The target is trafficking protein particle complex subunit 2-like protein, from Hemiptera.

Target sequence: MAVCIAVIGKENAPKYVACYEPEEELDFHYKVHMSLDIIQEKLQPEKRVEDLYLGLLYSTEEHRLYGYVTNTKIKFVVVFKSTSLPRENEIKAMMKNIHSAYIDVICNPFYIPGEMIKSKKFDKSAKSMLTRSSTKEN

Starting nanobody, numbered sequentially along the chain: EVQLVESGGGLVQAGGSLRLSCVASGITIRNSTMAWYRQPPGNERDWVATIFRERTLYADSVKGRFTVSRDNAKNTLYLQMNSLEPEDTATYYCWDFTNNIWGQGTLVTVSS

A model of the two together, with the target as the first chain:
Amino acid sequence: MAVCIAVIGKENAPKYVACYEPEEELDFHYKVHMSLDIIQEKLQPEKRVEDLYLGLLYSTEEHRLYGYVTNTKIKFVVVFKSTSLPRENEIKAMMKNIHSAYIDVICNPFYIPGEMIKSKKFDKSAKSMLTRSSTKEN
Amino acid sequence: EVQLVESGGGLVQAGGSLRLSCVASGITIRNSTMAWYRQPPGNERDWVATIFRERTLYADSVKGRFTVSRDNAKNTLYLQMNSLEPEDTATYYCWDFTNNIWGQGTLVTVSS
């Protein structure tokens, strides 16, 4: 279960961020900031051609951050708790789902590239990945 | 209409101080996570500081020199910038993380 999801633009400007818990929001900015250098390092040409999925970027005692980059240099960062980390293939599938939802955003003729993602459909998709383990929805 | 409007930027000498304001309208920022970012000319946008209620967090490059604060009665976010350096020259943006809204930015120029 993801605790935070971010879409980060070409100039490292966040275009969308969602976190499940308020305390994760504060700490997320710092962790994402620290991980951006690691993302840049992982953008070596030989890796990007075959797989947009960057894998583990950065970890702390409590959290694991995973990365994914599109061919247009839009970055996805997803944060998990270390104690409830999904298997790698599940994380990769989640990243592909985010990418698919993002494609739906940019294929909308009214969306202006480079602006914040305001799509309610995208927001719903992203937030569903944050609340998967919640029992309160029932 | 929902918007964030920054103000308080300008030209200041190195070692000086400025206070930026970000006034929110159409939303209440009391329970929002709010942040300041900056974009130096020709460079990428960098995180500066974040505030949620009484808790704050700062980028290492500004820690000890900048203070983020909020006045809920005025629905306004502040960034107090002290001991300014030429490297602090940038357009400063406020961001409502909870509502995913950016302001338009205010330019700060620090001359040596």

Nothing here has been assayed, and every structure and effect on binding is a model's prediction.

The first trial makes the substitution T56->N in the nanobody's CDR2, where the threonine has no lasting contact with the target. The result is predicted to bind more loosely than the starting design, which remains the incumbent, or best design so far. The variant cannot be placed reliably on the target, and the contacts offer no explanation.

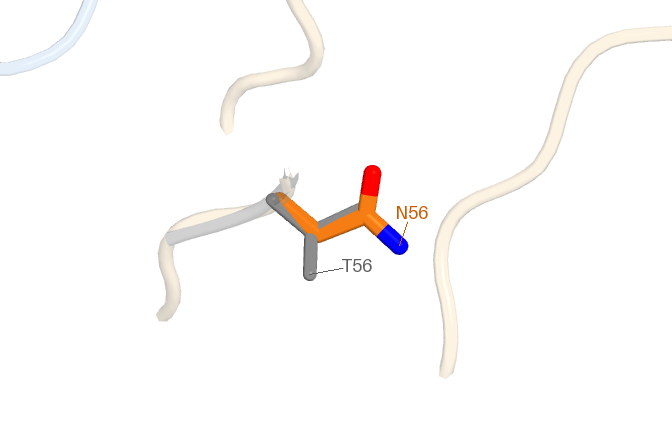
T56->N laid onto the starting pose, with no target residue near enough to draw; close-ups show old side chains in gray, new ones in orange and target residues in blue. In every panel, a dashed line is a polar contact in that particular model; the text counts only contacts that most of the models share.

Trial 2 combines A35->G in CDR1 with R55->L and L57->F in CDR2. A35 grazes the target's H29, while R55 and L57 both rest against its helical residue L26. Predicted binding deteriorates sharply, and the incumbent stays. No dependable pose emerges. Reshaping both side chains around L26 may spoil their fit, and glycine may loosen the nanobody's own structure, but these effects cannot be separated.

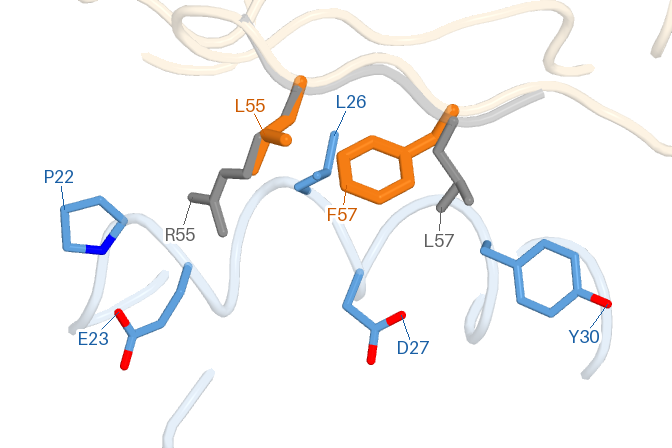
R55->L and L57->F laid onto the starting pose, near target residues P22, E23, L26, D27 and Y30.

Trial 3 introduces F52->W and L57->Y in CDR2 and F97->Y in CDR3. F52 lies against the target's P22 and L57 against L26, while F97 sits among V17, C19, E25, F28 and H29. With these substitutions, modelled binding weakens greatly, and none is kept. The variant's position on the target is uncertain. Each replacement adds bulk and a polar group to a nonpolar contact, so any of them could be responsible.

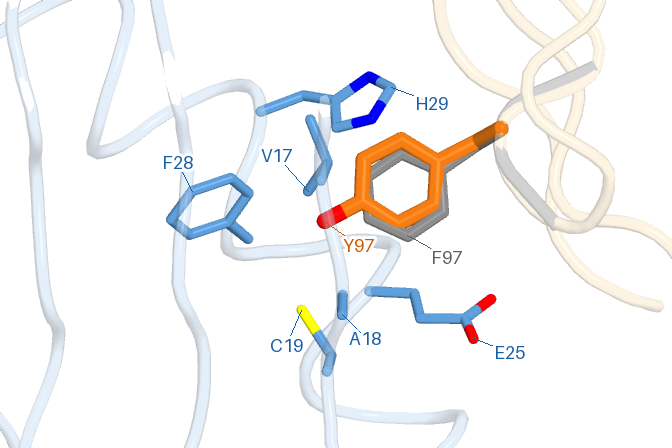
F97->Y laid onto the starting pose, among target residues V17, A18, C19, E25, F28 and H29.

Trial 4 tests T50->V, at a CDR2 position touching L26 and H29 on the target's helix. The predicted outlook for binding is negative, so threonine stays. The model gives no trustworthy arrangement for the complex. Valine has nearly the same shape but carries a methyl in place of the hydroxyl, which suggests that the polar group matters, perhaps because it lies near the target's histidine.

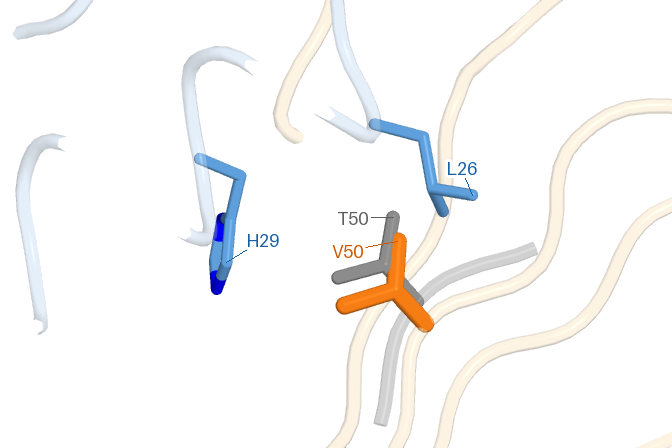
T50->V beside target residues L26 and H29.

Trial 5 brings together S32->D in CDR1 and R53->K and L57->E in CDR2. Of the original residues, only L57 keeps in contact with the target, at L26. Computed binding trails that of the incumbent by a wide margin, and the set is dropped. No pose is well supported. Putting a charge against the target's leucine is a plausible cause, although the other substitutions could act indirectly on the loops.

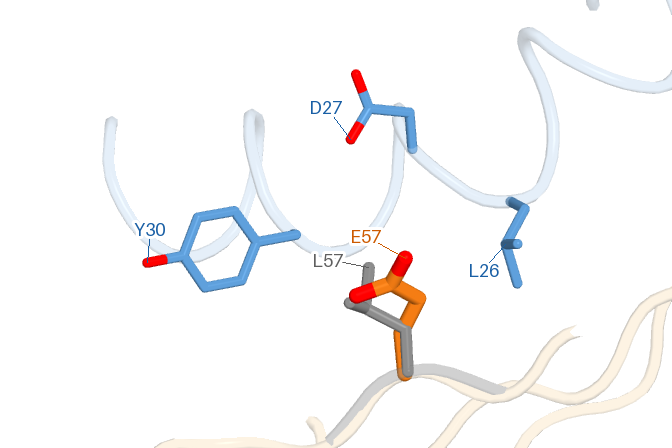
L57->E laid onto the starting pose, near target residues L26, D27 and Y30.

Trial 6 takes L57->E alone, again replacing the leucine that meets the target's L26. Modelling suggests that the nanobody loses affinity, and the incumbent stands. This variant also lacks a reliable pose. Glutamate is probably a poor partner for a hydrophobic side chain, and the target's nearby D27 may repel it. The loss is smaller than in trial 5, so S32->D, R53->K or both appear to have added to the damage there.

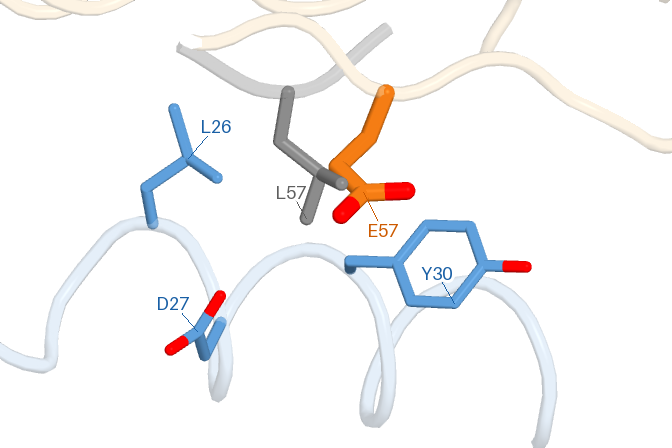
L57->E beside target residues L26, D27 and Y30.

Trial 7 evaluates T56->F, returning to the CDR2 threonine with no regular partner on the target. The variant is predicted to bind about as tightly as the incumbent and is not adopted. Phenylalanine finds no partner either, and elsewhere the nanobody's W95 loses contact with the target's M116. A large ring is evidently tolerated here, so the earlier result with asparagine is unlikely to reflect crowding.

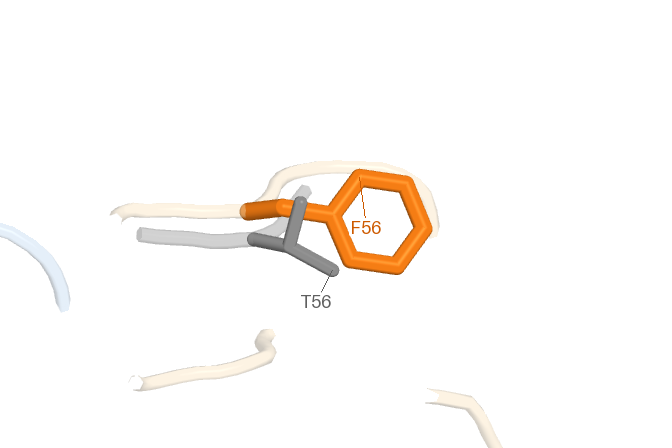
T56->F, with no target residue near enough to draw.

Trial 8 isolates F97->Y, at the CDR3 ring surrounded by the target's V17, C19, E25, F28 and H29. Binding deteriorates greatly in the prediction, and phenylalanine is retained. The variant cannot be positioned with confidence. Tyrosine differs only by a hydroxyl at the tip of the ring, which may be forced into a spot with no room or hydrogen-bond partner for it. This substitution alone could account for the loss in trial 3.

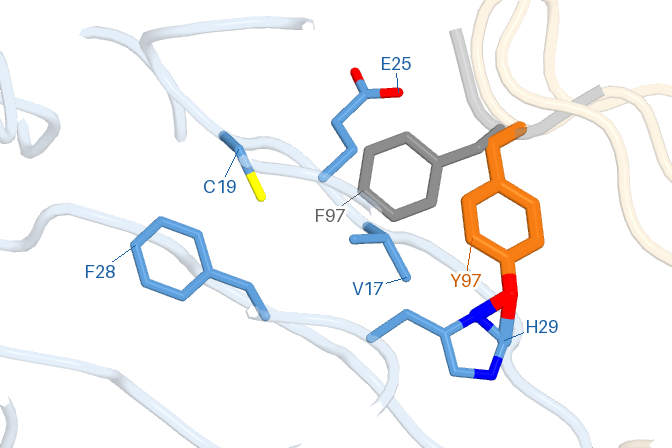
F97->Y among target residues V17, C19, E25, F28 and H29.

Trial 9 makes N100->Q in CDR3, where the asparagine hydrogen-bonds to the backbone of the target's V17 and touches M116. With this substitution, predicted binding improves, and the variant becomes the incumbent. Glutamine preserves the hydrogen bond and now also lies against V17. Its extra methylene probably lets it fit more closely along the target's strand.

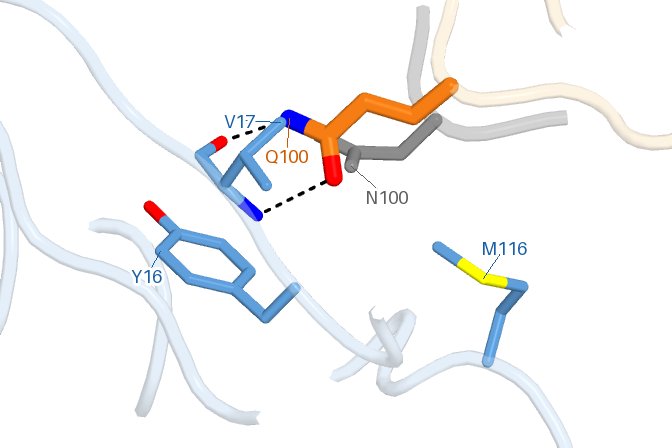
N100->Q beside target residues Y16, V17 and M116.

Trial 10 adds F52->R and Y58->W in CDR2 and N99->H in CDR3. In the incumbent, F52 leans on the target's L26, while Y58 and N99 make no persistent contact. The computed binding outlook is positive, and all three are carried forward. R52 lies along the target's P22 and L26, hydrogen-bonds to the P22 backbone and forms a salt bridge with E25. W58 just reaches the target's Y30, and H99 has no steady partner. In the framework, Y37 gains contact and a hydrogen bond with the target's H33, and E44 exchanges packing against N12 for a hydrogen bond. Arginine seems well suited to this acidic stretch of helix, though its contribution is not isolated.

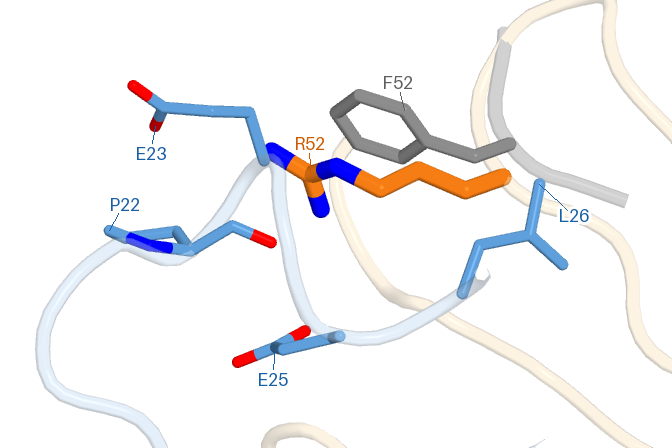
F52->R beside target residues P22, E23, E25 and L26.

Trial 11 combines W58->R in CDR2 with W95->Q and Q100->V in CDR3. W58 brushes the target's Y30, and W95 covers P14, V17 and H29. Q100 touches Y16, V17 and M116 and bonds to the V17 backbone. Predicted binding falls far behind that of the incumbent, which is kept. No credible pose is found. Glutamine cannot supply tryptophan's broad nonpolar face, and valine lacks glutamine's reach, so the CDR3 changes are the likelier causes.

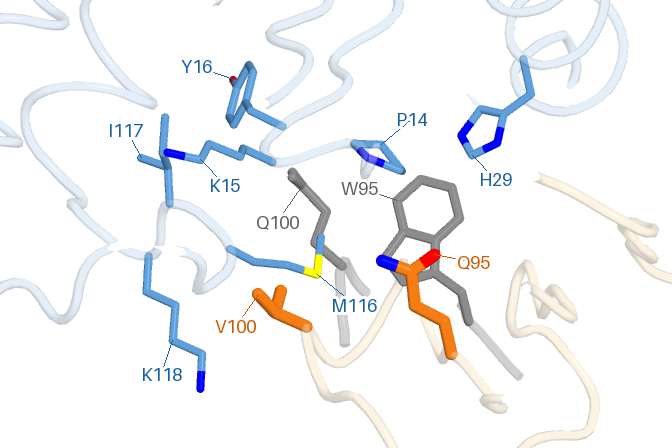
W95->Q and Q100->V near target residues P14, K15, Y16, H29, M116 and K118.

Trial 12 introduces R30->E in CDR1 with F97->W and T98->R in CDR3. R30 has no stable contact, F97 meets the target's V17, C19, E25 and H29, and T98 hydrogen-bonds to E25. Modelling suggests a gain in affinity, making this variant the incumbent. W97 keeps the phenylalanine's contacts, extends to A18 and hydrogen-bonds to E25. R98 only skims P22 and E25, and E30 remains uninvolved. The nanobody's H99 and Q100 gain backbone hydrogen bonds with the target's K118.

Tryptophan is the likeliest contributor, although it is not tested alone. Unlike tyrosine, it carries its hydrogen-bond donor on the side of the ring system, where it can apparently reach E25. The site therefore seems more sensitive to the placement of a polar group than to size.

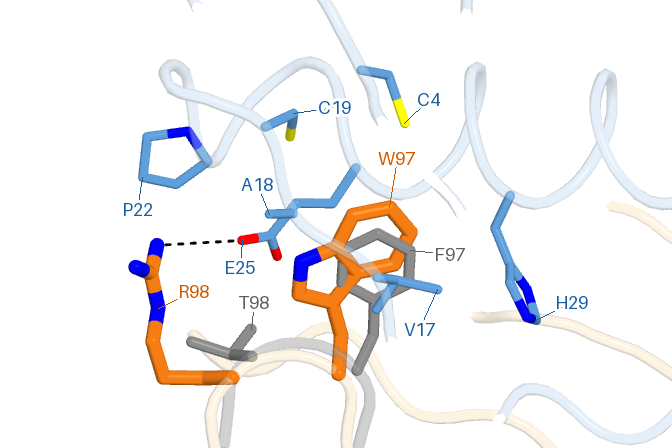
F97->W and T98->R near target residues V17, A18, C19, P22, E25 and H29.

Trial 13 evaluates Q100->M. The glutamine contacts the target's Y16, V17 and M116, bonds to the V17 backbone and shares a backbone hydrogen bond with K118. The resulting nanobody is expected to bind about as tightly as the incumbent, so glutamine stays. Methionine keeps the packing and the K118 bond but loses the bond to V17. Length and fit may matter more here than the amide, or methionine's greater hydrophobicity may offset the loss.

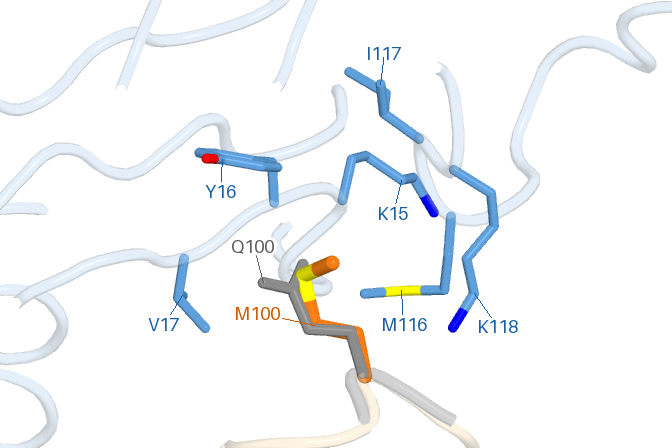
Q100->M beside target residues Y16, V17, M116 and K118.

Trial 14 makes I51->L, R52->E and R55->K, all in CDR2. I51 lightly touches the target's L26. R52 now lies against P22 and E23, still bonded to the P22 backbone, and R55 rests on L26 and forms a salt bridge with D27. Modelled binding deteriorates severely, leaving the incumbent in place. L51 loses touch with the target, E52 shifts to L26 and bonds to its backbone, and K55 keeps the L26 contact without the salt bridge. Reversing a charge beside an acidic helix and losing an ion pair probably both hurt, in unknown proportions.

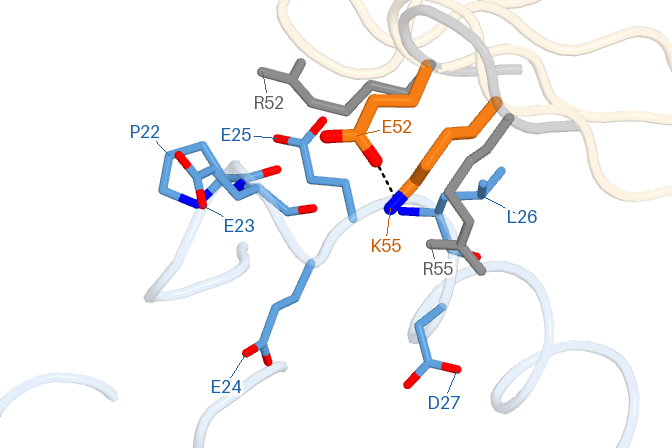
R52->E and R55->K near target residues P22, E23, E25, L26 and D27.

Trial 15 combines T33->N in CDR1 with I51->M and R55->N in CDR2. T33 touches and hydrogen-bonds to the target's E25, I51 grazes L26, and R55 engages L26 and D27. With these substitutions, predicted binding weakens greatly, and the incumbent holds. N33 retains only a bond to the E25 backbone, M51 has no lasting contact, and N55 scarcely reaches L26. The nanobody's W47 gains contact with H29, but R52 loses its bond to P22, W95 leaves H29 and Q100 leaves Y16. A poorer grip on the helix may unsettle the wider interface, though no single substitution can be blamed.

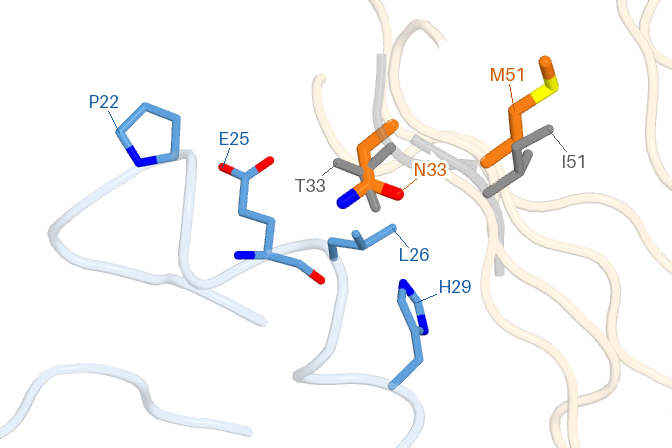
T33->N and I51->M near target residues P22, E25, L26 and H29.

The best design overall comes from trial 12 and carries R30->E, F52->R, Y58->W, F97->W, T98->R, N99->H and N100->Q. It is predicted to bind far better than the starting nanobody, with a confidently modelled interface.

Final sequence: EVQLVESGGGLVQAGGSLRLSCVASGITIENSTMAWYRQPPGNERDWVATIRRERTLWADSVKGRFTVSRDNAKNTLYLQMNSLEPEDTATYYCWDWRHQIWGQGTLVTVSS

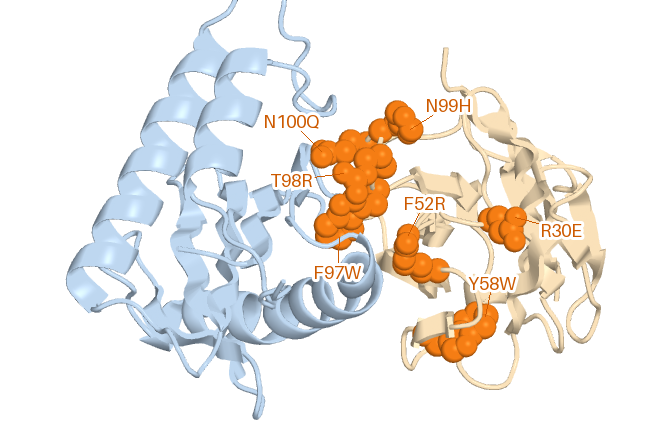
The final complex, with the target in pale blue, the nanobody in pale orange and side chains that differ from the start as orange spheres.

Against this target, the predictions favor broad aromatic side chains in CDR3, with W95 over the target's P14, V17 and H29, and W97 spanning V17 to C19 while bonding to E25. Binder position 100 suits a long, unbranched side chain, glutamine or methionine, against the target's Y16, V17 and M116. Along the acidic helix, the favored design has arginines at binder positions 52 and 55, threonines at 33 and 50 bonding to the target's E25 and H29 respectively, and leucine at 57 against L26 and Y30. Framework residues Y37, E44, R45, W47 and W102 complete the interface, meeting the target's E11 to P14 loop, its helix from H29 to M34, and M116, though none is varied in these trials.

The clearest substitutions to avoid, each unfavorable in the predictions on its own, are F97->Y, L57->E, T50->V and T56->N. Combined substitutions give less direct warnings against an acid at binder position 52, replacing R55 and giving up the ring of W95.